Designing an antibody Fv against a DUF2007 domain-containing protein

The target, a DUF2007 domain-containing protein from Bacteroides pyogenes: MKEEKYDKAVEVFRGSAWEAEVIKGLLQSHGIPCVIQDGRLGAIAPYIDPDISLLVTEEQYEAAKNLIESNKKKAND

The starting Fv: VH: QVQLVQSGAEVKKPGSSVKVSCKASGGGFKRYINNWVRQAPGQGLEWMGGIIPIFDKTNYAQKFQGRVTITADKSTSTAYMELSSLRSEDTAVYYCARYPFRLFRGLGYDYVWGQGTTVTVSS VL: QSVLTQPPSASGTPGQRVTISCSGSSSNIGASYVNWYQQLPGTAPKLLIYDNNKRPSGVPDRFSGSKSGTSASLAISGLQSEDEADYYCAAEDRSTFEEVFGGGIKLTVL

Co-folded model of the target and the binder:
């Protein structure tokens, strides 16, 4: 059975610094490891996106995505 | 189209507190960041803090930390800002404003301001 | 005293192009999107430009925004008398998570 245990990081959320901290808190409170990738490199070139990326491992991607989607559905009630 | 309707003008004495309400129309209240911005007479805009109701998370300007409390009532679609230990320099128009949290940006891309609430602090 | 620096006033005549500047730092304008707000006399502010250079629905294309390094600019072409207002730039400070504003610039149309 093939098991994917790579540390390849995938983006699960992108936004402002405070927004990223809010979503990071959500994921961490549910036991999902995640890291913030600072987009400040874009501040050196005017066309580069300054958004903050929130990254999870490939292994955690579906769990993280499902948690975020569940909260999106609650916001639409 | 969303409207933010704020509570009426207030006259307060130094040392007291004020609580300003901001009622949203048009649904989707939980998915918006609700900010509070004030403007003293003849002065510019000053951010006080904000809340994202779905996550119940607040963000306060350091200048107001300890004096400001921002809350949201999801059942009434109303945000509140309470400022304590009022001084004469707190005399200002207090605005609420909102914009969508990034997850929801494609569902209602509005940046909307309330009409403002005048708070006068005098002895 | 505002975190972002704007000149206190500017003026122009109808039909002219004017540019309104806003200076910040690497932790705010240099690291985050810039918004612009218009405040007509006696009214609440309204969003004019978001994400550096995007116009919300209903804002005419004679308003344009740009950003370079730690500075942002709002340009108004075809100046009209109803453009007489205060204009504010704003950005998130990446390190404090605070929204920071410019001091505002009073645009007079002569």
């Amino acid at each position: 059975m093939k098991e994917e245990k790579y540390d390849k990081a995938v983006e699960v959320f992108r936004g402002s610094a405070w927004e990223a901290e809010v979503i990071k808190g959500l994921l961490q409170s549910h036991g999902i490891p995640c890291v913030i990738q600072d987009g400040r490199l874009g501040a050196i070139a005017p066309y580069i996106d300054p958004d903050i990326s929130l990254l999870v491992t490939e292994e955690q991607y579906e769990a993280a995505k499902n948690l975020i989607e569940s909260n999106k559905k609650k916001a639409n009630d | 189209q969303v409207q933010l309707v704020q509570s009426g003008a207030e006259v307060k004495k130094p040392g007291s507190s004020v609580k300003v309400s901001c009622k949203a129309s048009g649904g989707g209240f939980k998915r918006y960041i609700n900010n509070w911005v004030r403007q003293a007479p003849g002065q510019g805009l000053e951010w006080m803090g904000g809340i994202i109701p779905i996550f119940d998370k607040t963000n306060y300007a350091q200048k107001f930390q300890g004096r400001v409390t921002i809350t949201a009532d999801k059942s009434t679609s109303t945000a509140y800002m309470e400022l304590s230990s009022l001084r004469s320099e707190d005399t200002a128009v207090y605005y609420c404003a909102r914009y969508p949290f990034r997850l929801f940006r494609g569902l209602g891309y509005d940046y909307v301001w309330g009409q403002g609430t005048t708070v006068t602090v005098s002895s | 005293q505002s975190v972002l620096t704007q000149p206190p006033s500017a003026s122009g005549t109808p039909g002219q192009r004017v540019t309104i500047s806003c200076s910040g730092s690497s932790s705010n304008i240099g690291a985050s999107y810039v918004n612009w707000y218009q405040q007509l006399p006696g009214t609440a502010p309204k969003l004019l430009i978001y994400d550096n250079n995007k116009r919300p629905s209903g804002v005419p294309d004679r308003f344009s925004g740009s950003k370079s390094g730690t500075s942002a600019s709002l340009a108004i072409s075809g100046l009209q008398s109803e453009d007489e207002a205060d204009y504010y730039c704003a950005a998130e400070d990446r390190s404090t998570f605070e929204e920071v504003f410019g001091g505002g610039i009073k645009l007079t149309v002569l």

Binder residues are marked HC for the heavy chain or LC for the light chain, and are numbered sequentially along each chain. All structures and binding outcomes here come from prediction, and none is measured.

The site is largely helical. At the start, the HC loops cover target W18, E19, V22, I23 and L26, reach the stretch from I68 to A75, and meet F13 on a strand. The LC loops lie against target A17, W18 and E21 and loop residues including D38, D49 and P50. Each candidate is compared with the parent, the best design so far.

Q: What happens with HC R31W, HC I51L, HC F55H and HC L107I?

A: This candidate is expected to be a much weaker binder, and the parent stays. It has no reliable placement on the target, so only the old contacts offer clues. HC F55, in CDR-H2, rests against target V22, I23, L26 and N71, while the other three positions make little or no contact. A smaller, more polar histidine plausibly suits that mostly hydrophobic patch poorly, though the other mutations may contribute.

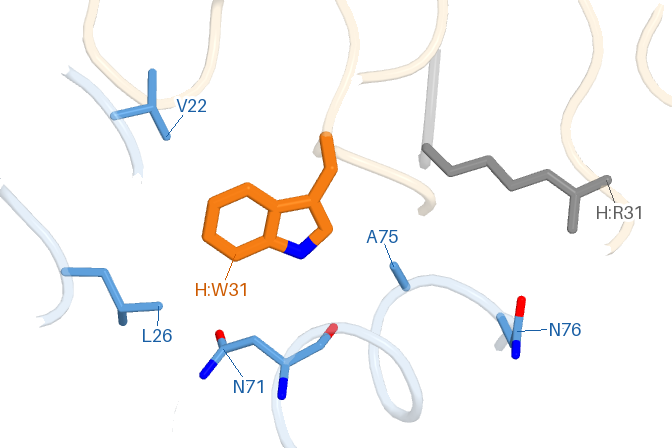
HC R31W is shown with the old side chain in gray, the new one in orange, and target V22, L26, N71, A75 and N76 in blue. Here and below, any dashes link polar atoms that lie close in one sampled model; the text counts only contacts that most of the models share.

Q: What about LC A31V with LC F97L?

A: Predicted binding is about the same, so neither mutation is kept. LC position 31, in CDR-L1, trades target R40 for A43. In CDR-L3, the leucine keeps the phenylalanine's contact with target A17 but gives up W18 and E21. The salt bridge from LC R94 to target D38 also goes, while LC Y33 picks up target D51 and LC E92 picks up target S16. The lost contacts may be minor, or offset by the new ones.

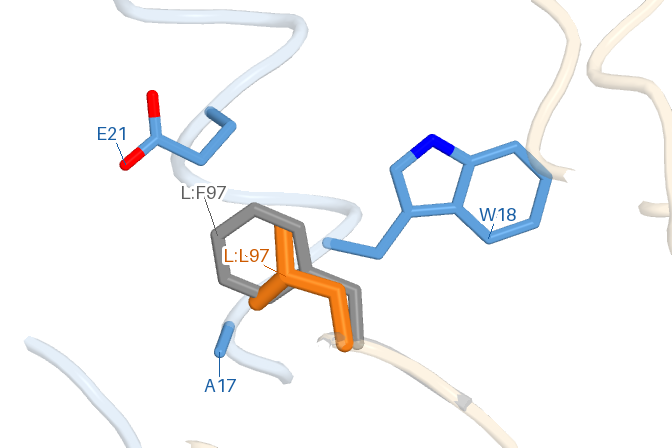
LC F97L is shown with target A17, W18 and E21.

Q: How do HC I33T, HC I52L, LC R94D and LC F97L fare?

A: A far weaker binder is expected, and the candidate, which has no dependable bound structure, is dropped. In the parent, both HC isoleucines contact target W18, and LC R94 pairs with target D38. Aspartate reverses that charge beside an acidic surface, while threonine offers the tryptophan less hydrophobic cover. Either could be costly. LC F97L is a less likely cause, being tolerated in the previous candidate.

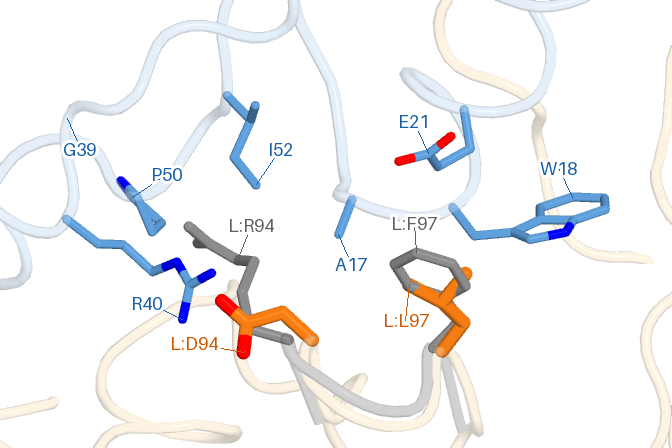
LC R94D and LC F97L appear with target A17, W18, E21, R40, P50 and I52.

Q: What do HC R31K and LC P56A do?

A: They leave expected binding essentially unchanged, and the parent stands. In CDR-H1, the arginine only grazes target A75 and N76, whereas the lysine lies against A75 and hydrogen-bonds to N76. Meanwhile HC I54 loses target K74. LC position 56 has no lasting contact in either form. A new hydrogen bond need not bring a net gain, since polar groups also bond well to water.

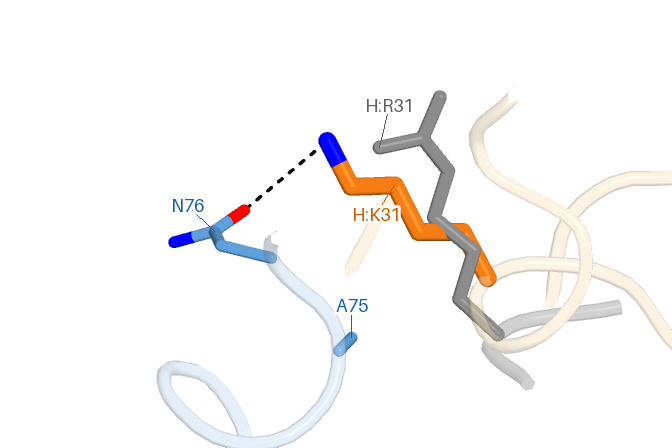
HC R31K is drawn with target A75 and N76.

Q: What comes of HC K30R, HC R31K, HC I54L and LC A31V?

A: The result is expected to be a stronger binder, and all four mutations pass into the new parent. HC R30 keeps the hydrogen bond to the backbone of target K74 and the contact with A75, and now reaches D77, an acidic partner suited to arginine's broad, positive tip. HC K31 settles against target A75, and HC L54 covers target K74 and A75 as the isoleucine does. LC V31 leaves target R40 and only brushes P50.

HC R31K and LC A31V each appear in an earlier neutral candidate, which points toward HC K30R, HC I54L or the combination without isolating a cause.

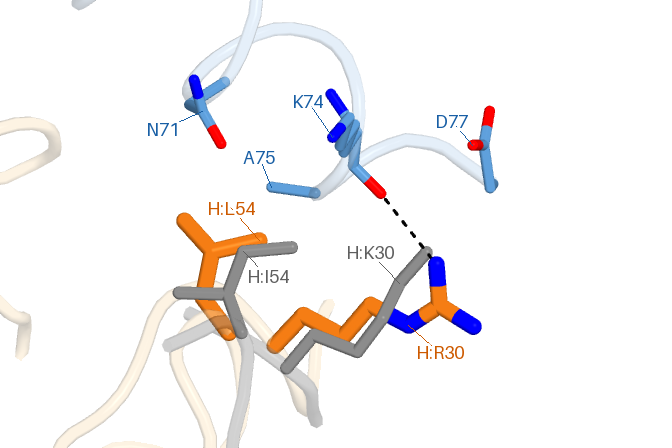
HC K30R and HC I54L are shown with target N71, K74, A75 and D77.

Q: And LC S32A with LC N52D?

A: A stronger binder is expected, so this candidate becomes the parent. LC position 32 just skims target P50 before and after, and the new aspartate in CDR-L2 comes to the edge of the same proline. LC Y33 actually loses its hydrogen bond to target D49. These contacts do not explain the gain.

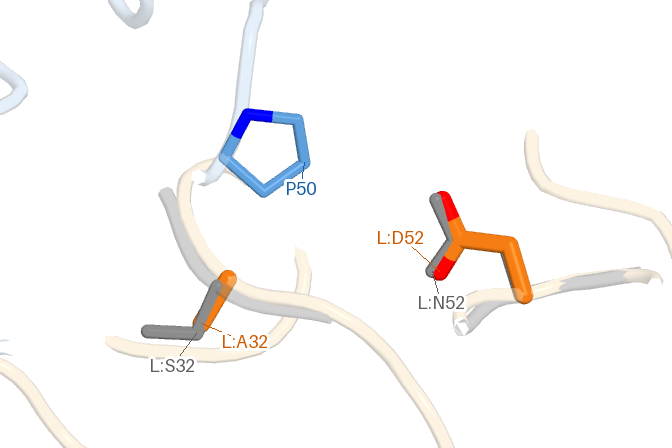
LC S32A and LC N52D appear with target P50.

Q: What is the effect of HC N35T, HC L54I, LC A32L and LC R94G?

A: This candidate is expected to be a weaker binder and is set aside. Glycine removes the CDR-L3 arginine side chain that hydrogen-bonds to the backbone of target P50 and leans on target I52. LC L32 takes up contact with that isoleucine and LC Y33 regains its bond to target D49, perhaps compensating in part. HC position 54 keeps its partners, and HC position 35 loses only a faint touch on target W18. The missing arginine, or glycine's added flexibility, is a reasonable suspect.

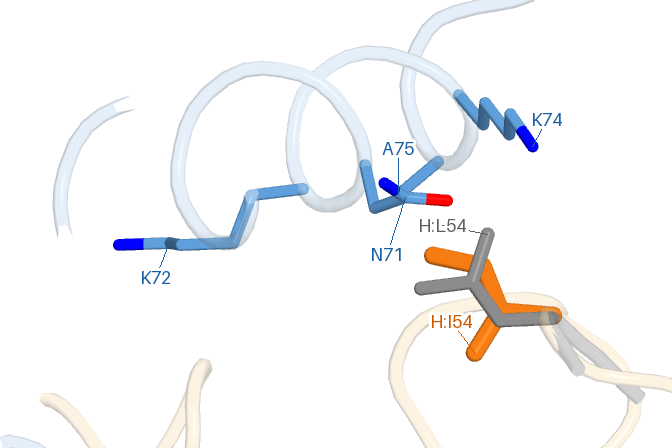
HC L54I is drawn with target N71, K72, K74 and A75.

Q: How does the design respond to HC L54E and LC R94W?

A: It is expected to be a much weaker binder, with no trustworthy pose, and the parent is retained. Glutamate puts a charge where leucine lies against target K74 and A75. A nearby lysine does not guarantee a salt bridge, and this spot may favor nonpolar packing. Tryptophan, bulky and rigid, may also be unable to copy the arginine's reach to the backbone of target P50.

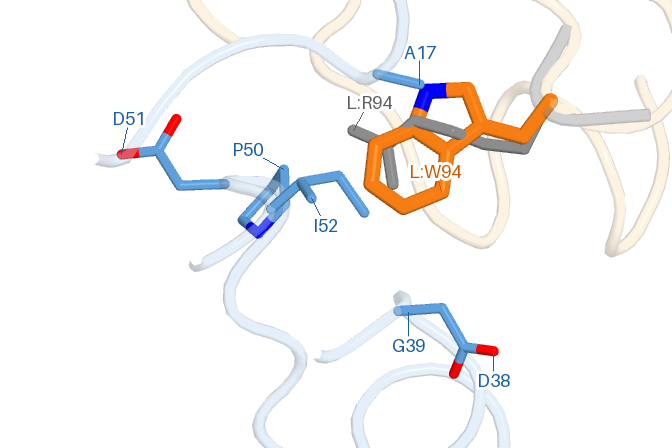
LC R94W, overlaid on the parent's pose, is shown with target A17, D38, P50, D51 and I52.

Q: What about HC F104W with LC Y33L?

A: The pair is expected to make a far weaker binder and is not kept. The tryptophan in CDR-H3 still meets target K72 and A75, the leucine still meets target P50, and HC F101 even gains target F13. The contacts leave the large drop unexplained: keeping the same neighbors does not ensure an equally good fit.

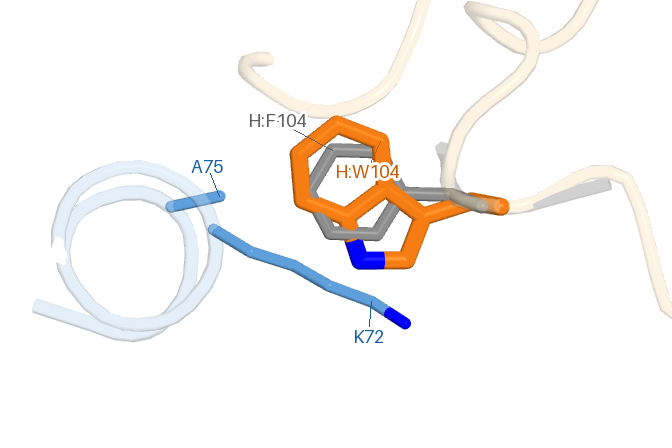
HC F104W appears with target K72 and A75.

Q: What follows from HC I33V, HC F55H, HC P100R and LC E92Y?

A: A much weaker binder is expected, so the parent stays. No convincing complex emerges. In the parent, LC E92 hydrogen-bonds to the backbone of target A17 and W18, at the start of a helix, where a carboxylate is a natural partner and tyrosine probably is not. Histidine again replaces HC F55 at the hydrophobic patch, valine trims the side chain against target W18 and E19, and losing HC P100 could reshape CDR-H3. Their effects cannot be separated.

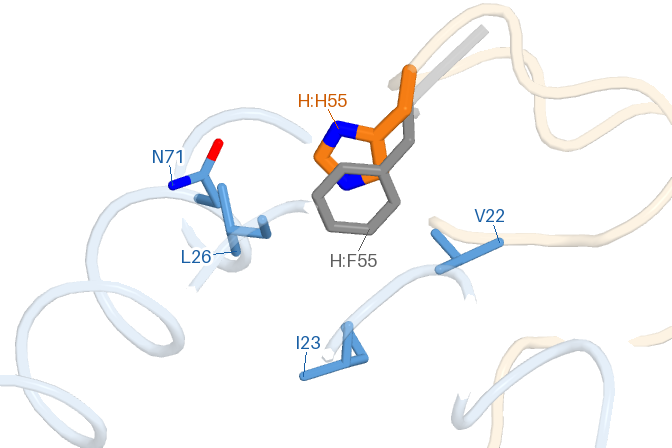
HC F55H, placed on the parent's pose, is shown with target V22, I23, L26 and N71.

Q: How do HC F104Q and LC R94H compare with the parent?

A: This candidate is expected to be a far weaker binder and is discarded. Glutamine keeps target A75 but loses K72, whose long hydrocarbon stem can lie against an aromatic ring. Histidine contacts target A17 and I52 but lacks the arginine's hydrogen bond to the P50 backbone. HC R102 also shifts its packing from target F13 to E19. Both mutations may share the cost.

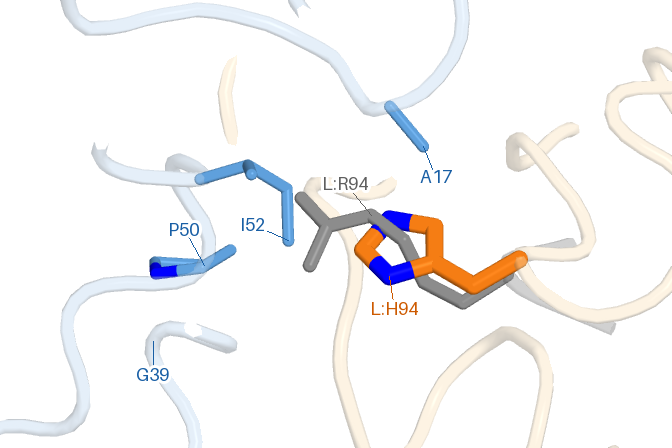
LC R94H is drawn with target A17, G39, P50 and I52.

Q: What happens with HC F55M and HC L103E?

A: Together they are expected to give a much weaker binder, and neither is carried forward. The binding geometry is too uncertain to read. In the parent, HC L103 sits against target F13 and I68, nonpolar surroundings where burying a glutamate would probably be costly. Methionine keeps HC position 55 hydrophobic but lacks the flat ring that spans target V22, I23, L26 and N71.

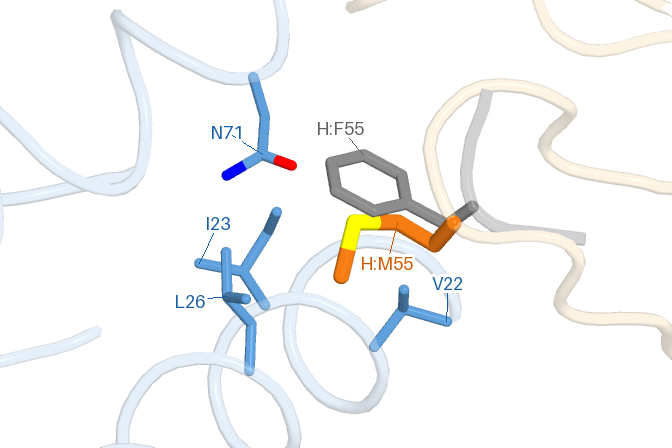
HC F55M appears with target V22, I23, L26 and N71.

Q: And HC R30K with HC R102P?

A: A weaker binder is expected, leaving the parent in place. Proline touches target F13 and E19, but it has no charge for the salt bridge to target D51 and no backbone NH to donate to E19, and both links disappear. Returning HC position 30 to lysine gives up target D77, and HC F55 slips off target L26. The lost polar links are a likely cause, though not an isolated one.

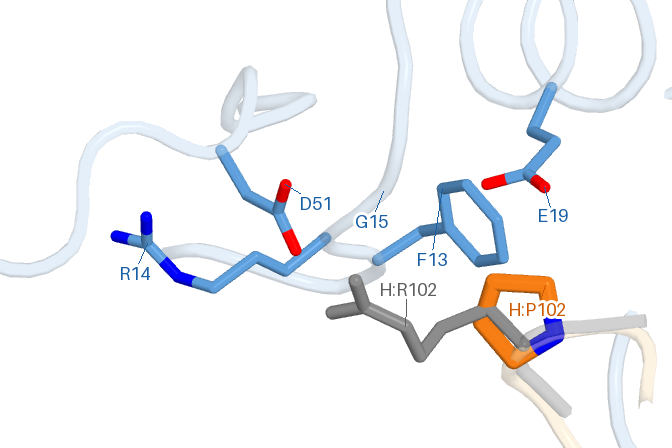
HC R102P is shown with target F13, R14, G15, E19 and D51.

Q: What do HC K31I, HC I33F, HC I52D and LC Y33L do?

A: The candidate is expected to be a far weaker binder. It cannot be placed with confidence and is dropped. Both HC isoleucines flanking target W18 are replaced: phenylalanine may crowd the tryptophan, and aspartate would bring a charge beside it and target V22. The parent's contacts from HC K31 to target A75 and LC Y33 to target P50 may suffer too.

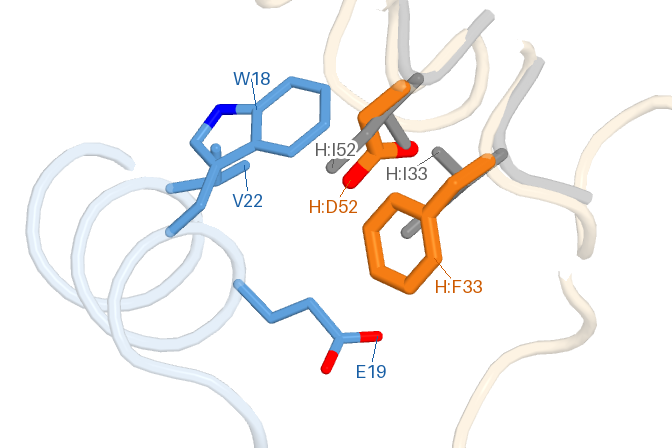
HC I33F and HC I52D, overlaid on the parent's pose, are drawn with target W18, E19 and V22.

Q: What comes of HC N34F with HC G108E?

A: This candidate is expected to be a stronger binder, and both mutations are kept. Neither position, in CDR-H1 and CDR-H3 respectively, holds a consistent target contact before or after. Elsewhere, HC R102 adds packing against target E19, and LC Y33 recovers its hydrogen bond to target D49. HC L103 leaves target I68 and takes over target I23 from HC F101. The benefit may be indirect, through the way the loops are held.

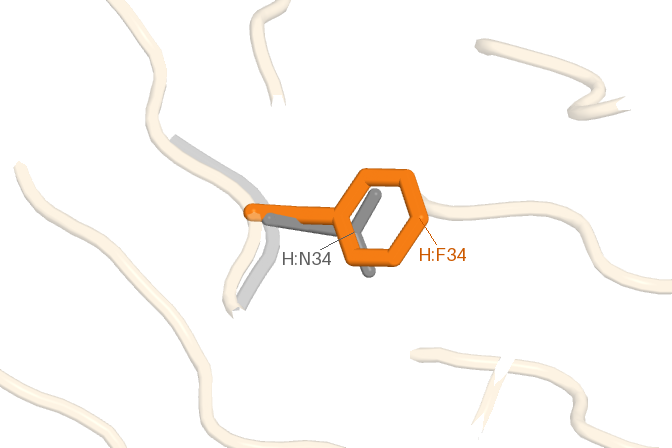
HC N34F is shown with no target residue near enough to draw.

Q: Which design is best overall?

A: That last candidate, which is expected to be a much stronger binder than the starting Fv and has a confidently predicted interface. It carries HC K30R, R31K, N34F, I54L and G108E, together with LC A31V, S32A and N52D.

Its sequence: VH: QVQLVQSGAEVKKPGSSVKVSCKASGGGFRKYIFNWVRQAPGQGLEWMGGIIPLFDKTNYAQKFQGRVTITADKSTSTAYMELSSLRSEDTAVYYCARYPFRLFRGLEYDYVWGQGTTVTVSS VL: QSVLTQPPSASGTPGQRVTISCSGSSSNIGVAYVNWYQQLPGTAPKLLIYDDNKRPSGVPDRFSGSKSGTSASLAISGLQSEDEADYYCAAEDRSTFEEVFGGGIKLTVL

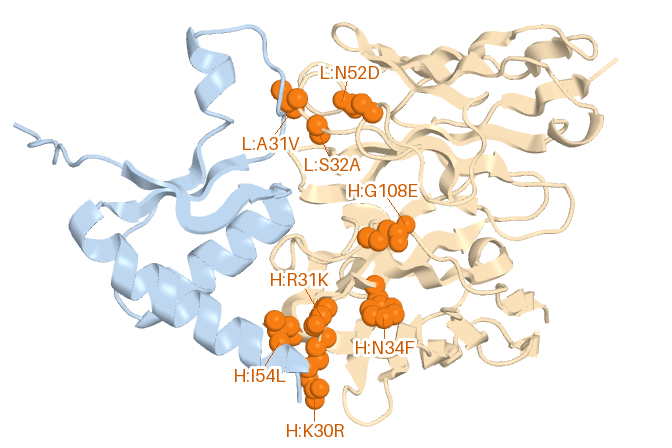
The whole final complex is shown with the target in pale blue, the binder in pale orange, and side chains that differ from the start as orange spheres.

Q: What does this target want from a binder?

A: Every candidate combines mutations, so preferences at single positions are inferences. The predictions favor a hydrophobic center: HC I33 and HC I52 around target W18, HC F55 across target V22, I23 and L26, HC L103 against target F13, and HC F104 against target K72 and A75.

Around that center, they favor well-placed polar groups. HC R102 pairs with target D51 and bonds through its backbone to target E19. LC E92 meets the backbone of target A17 and W18, LC R94 reaches target D38 and the P50 backbone, and LC Y33 offers a ring to target P50 and a hydrogen bond to D49. Near the target's C terminus, the favored set is HC R30, HC K31 and a nonpolar HC L54.

The predictions disfavor acidic side chains at HC positions 52, 54 and 103, proline at HC position 102, and the replacements tried for HC I33, HC F55, HC F104, LC Y33, LC E92 and LC R94. The predicted gains come with that central set intact, through conservative mutations at the rim and changes to loop positions with little or no target contact.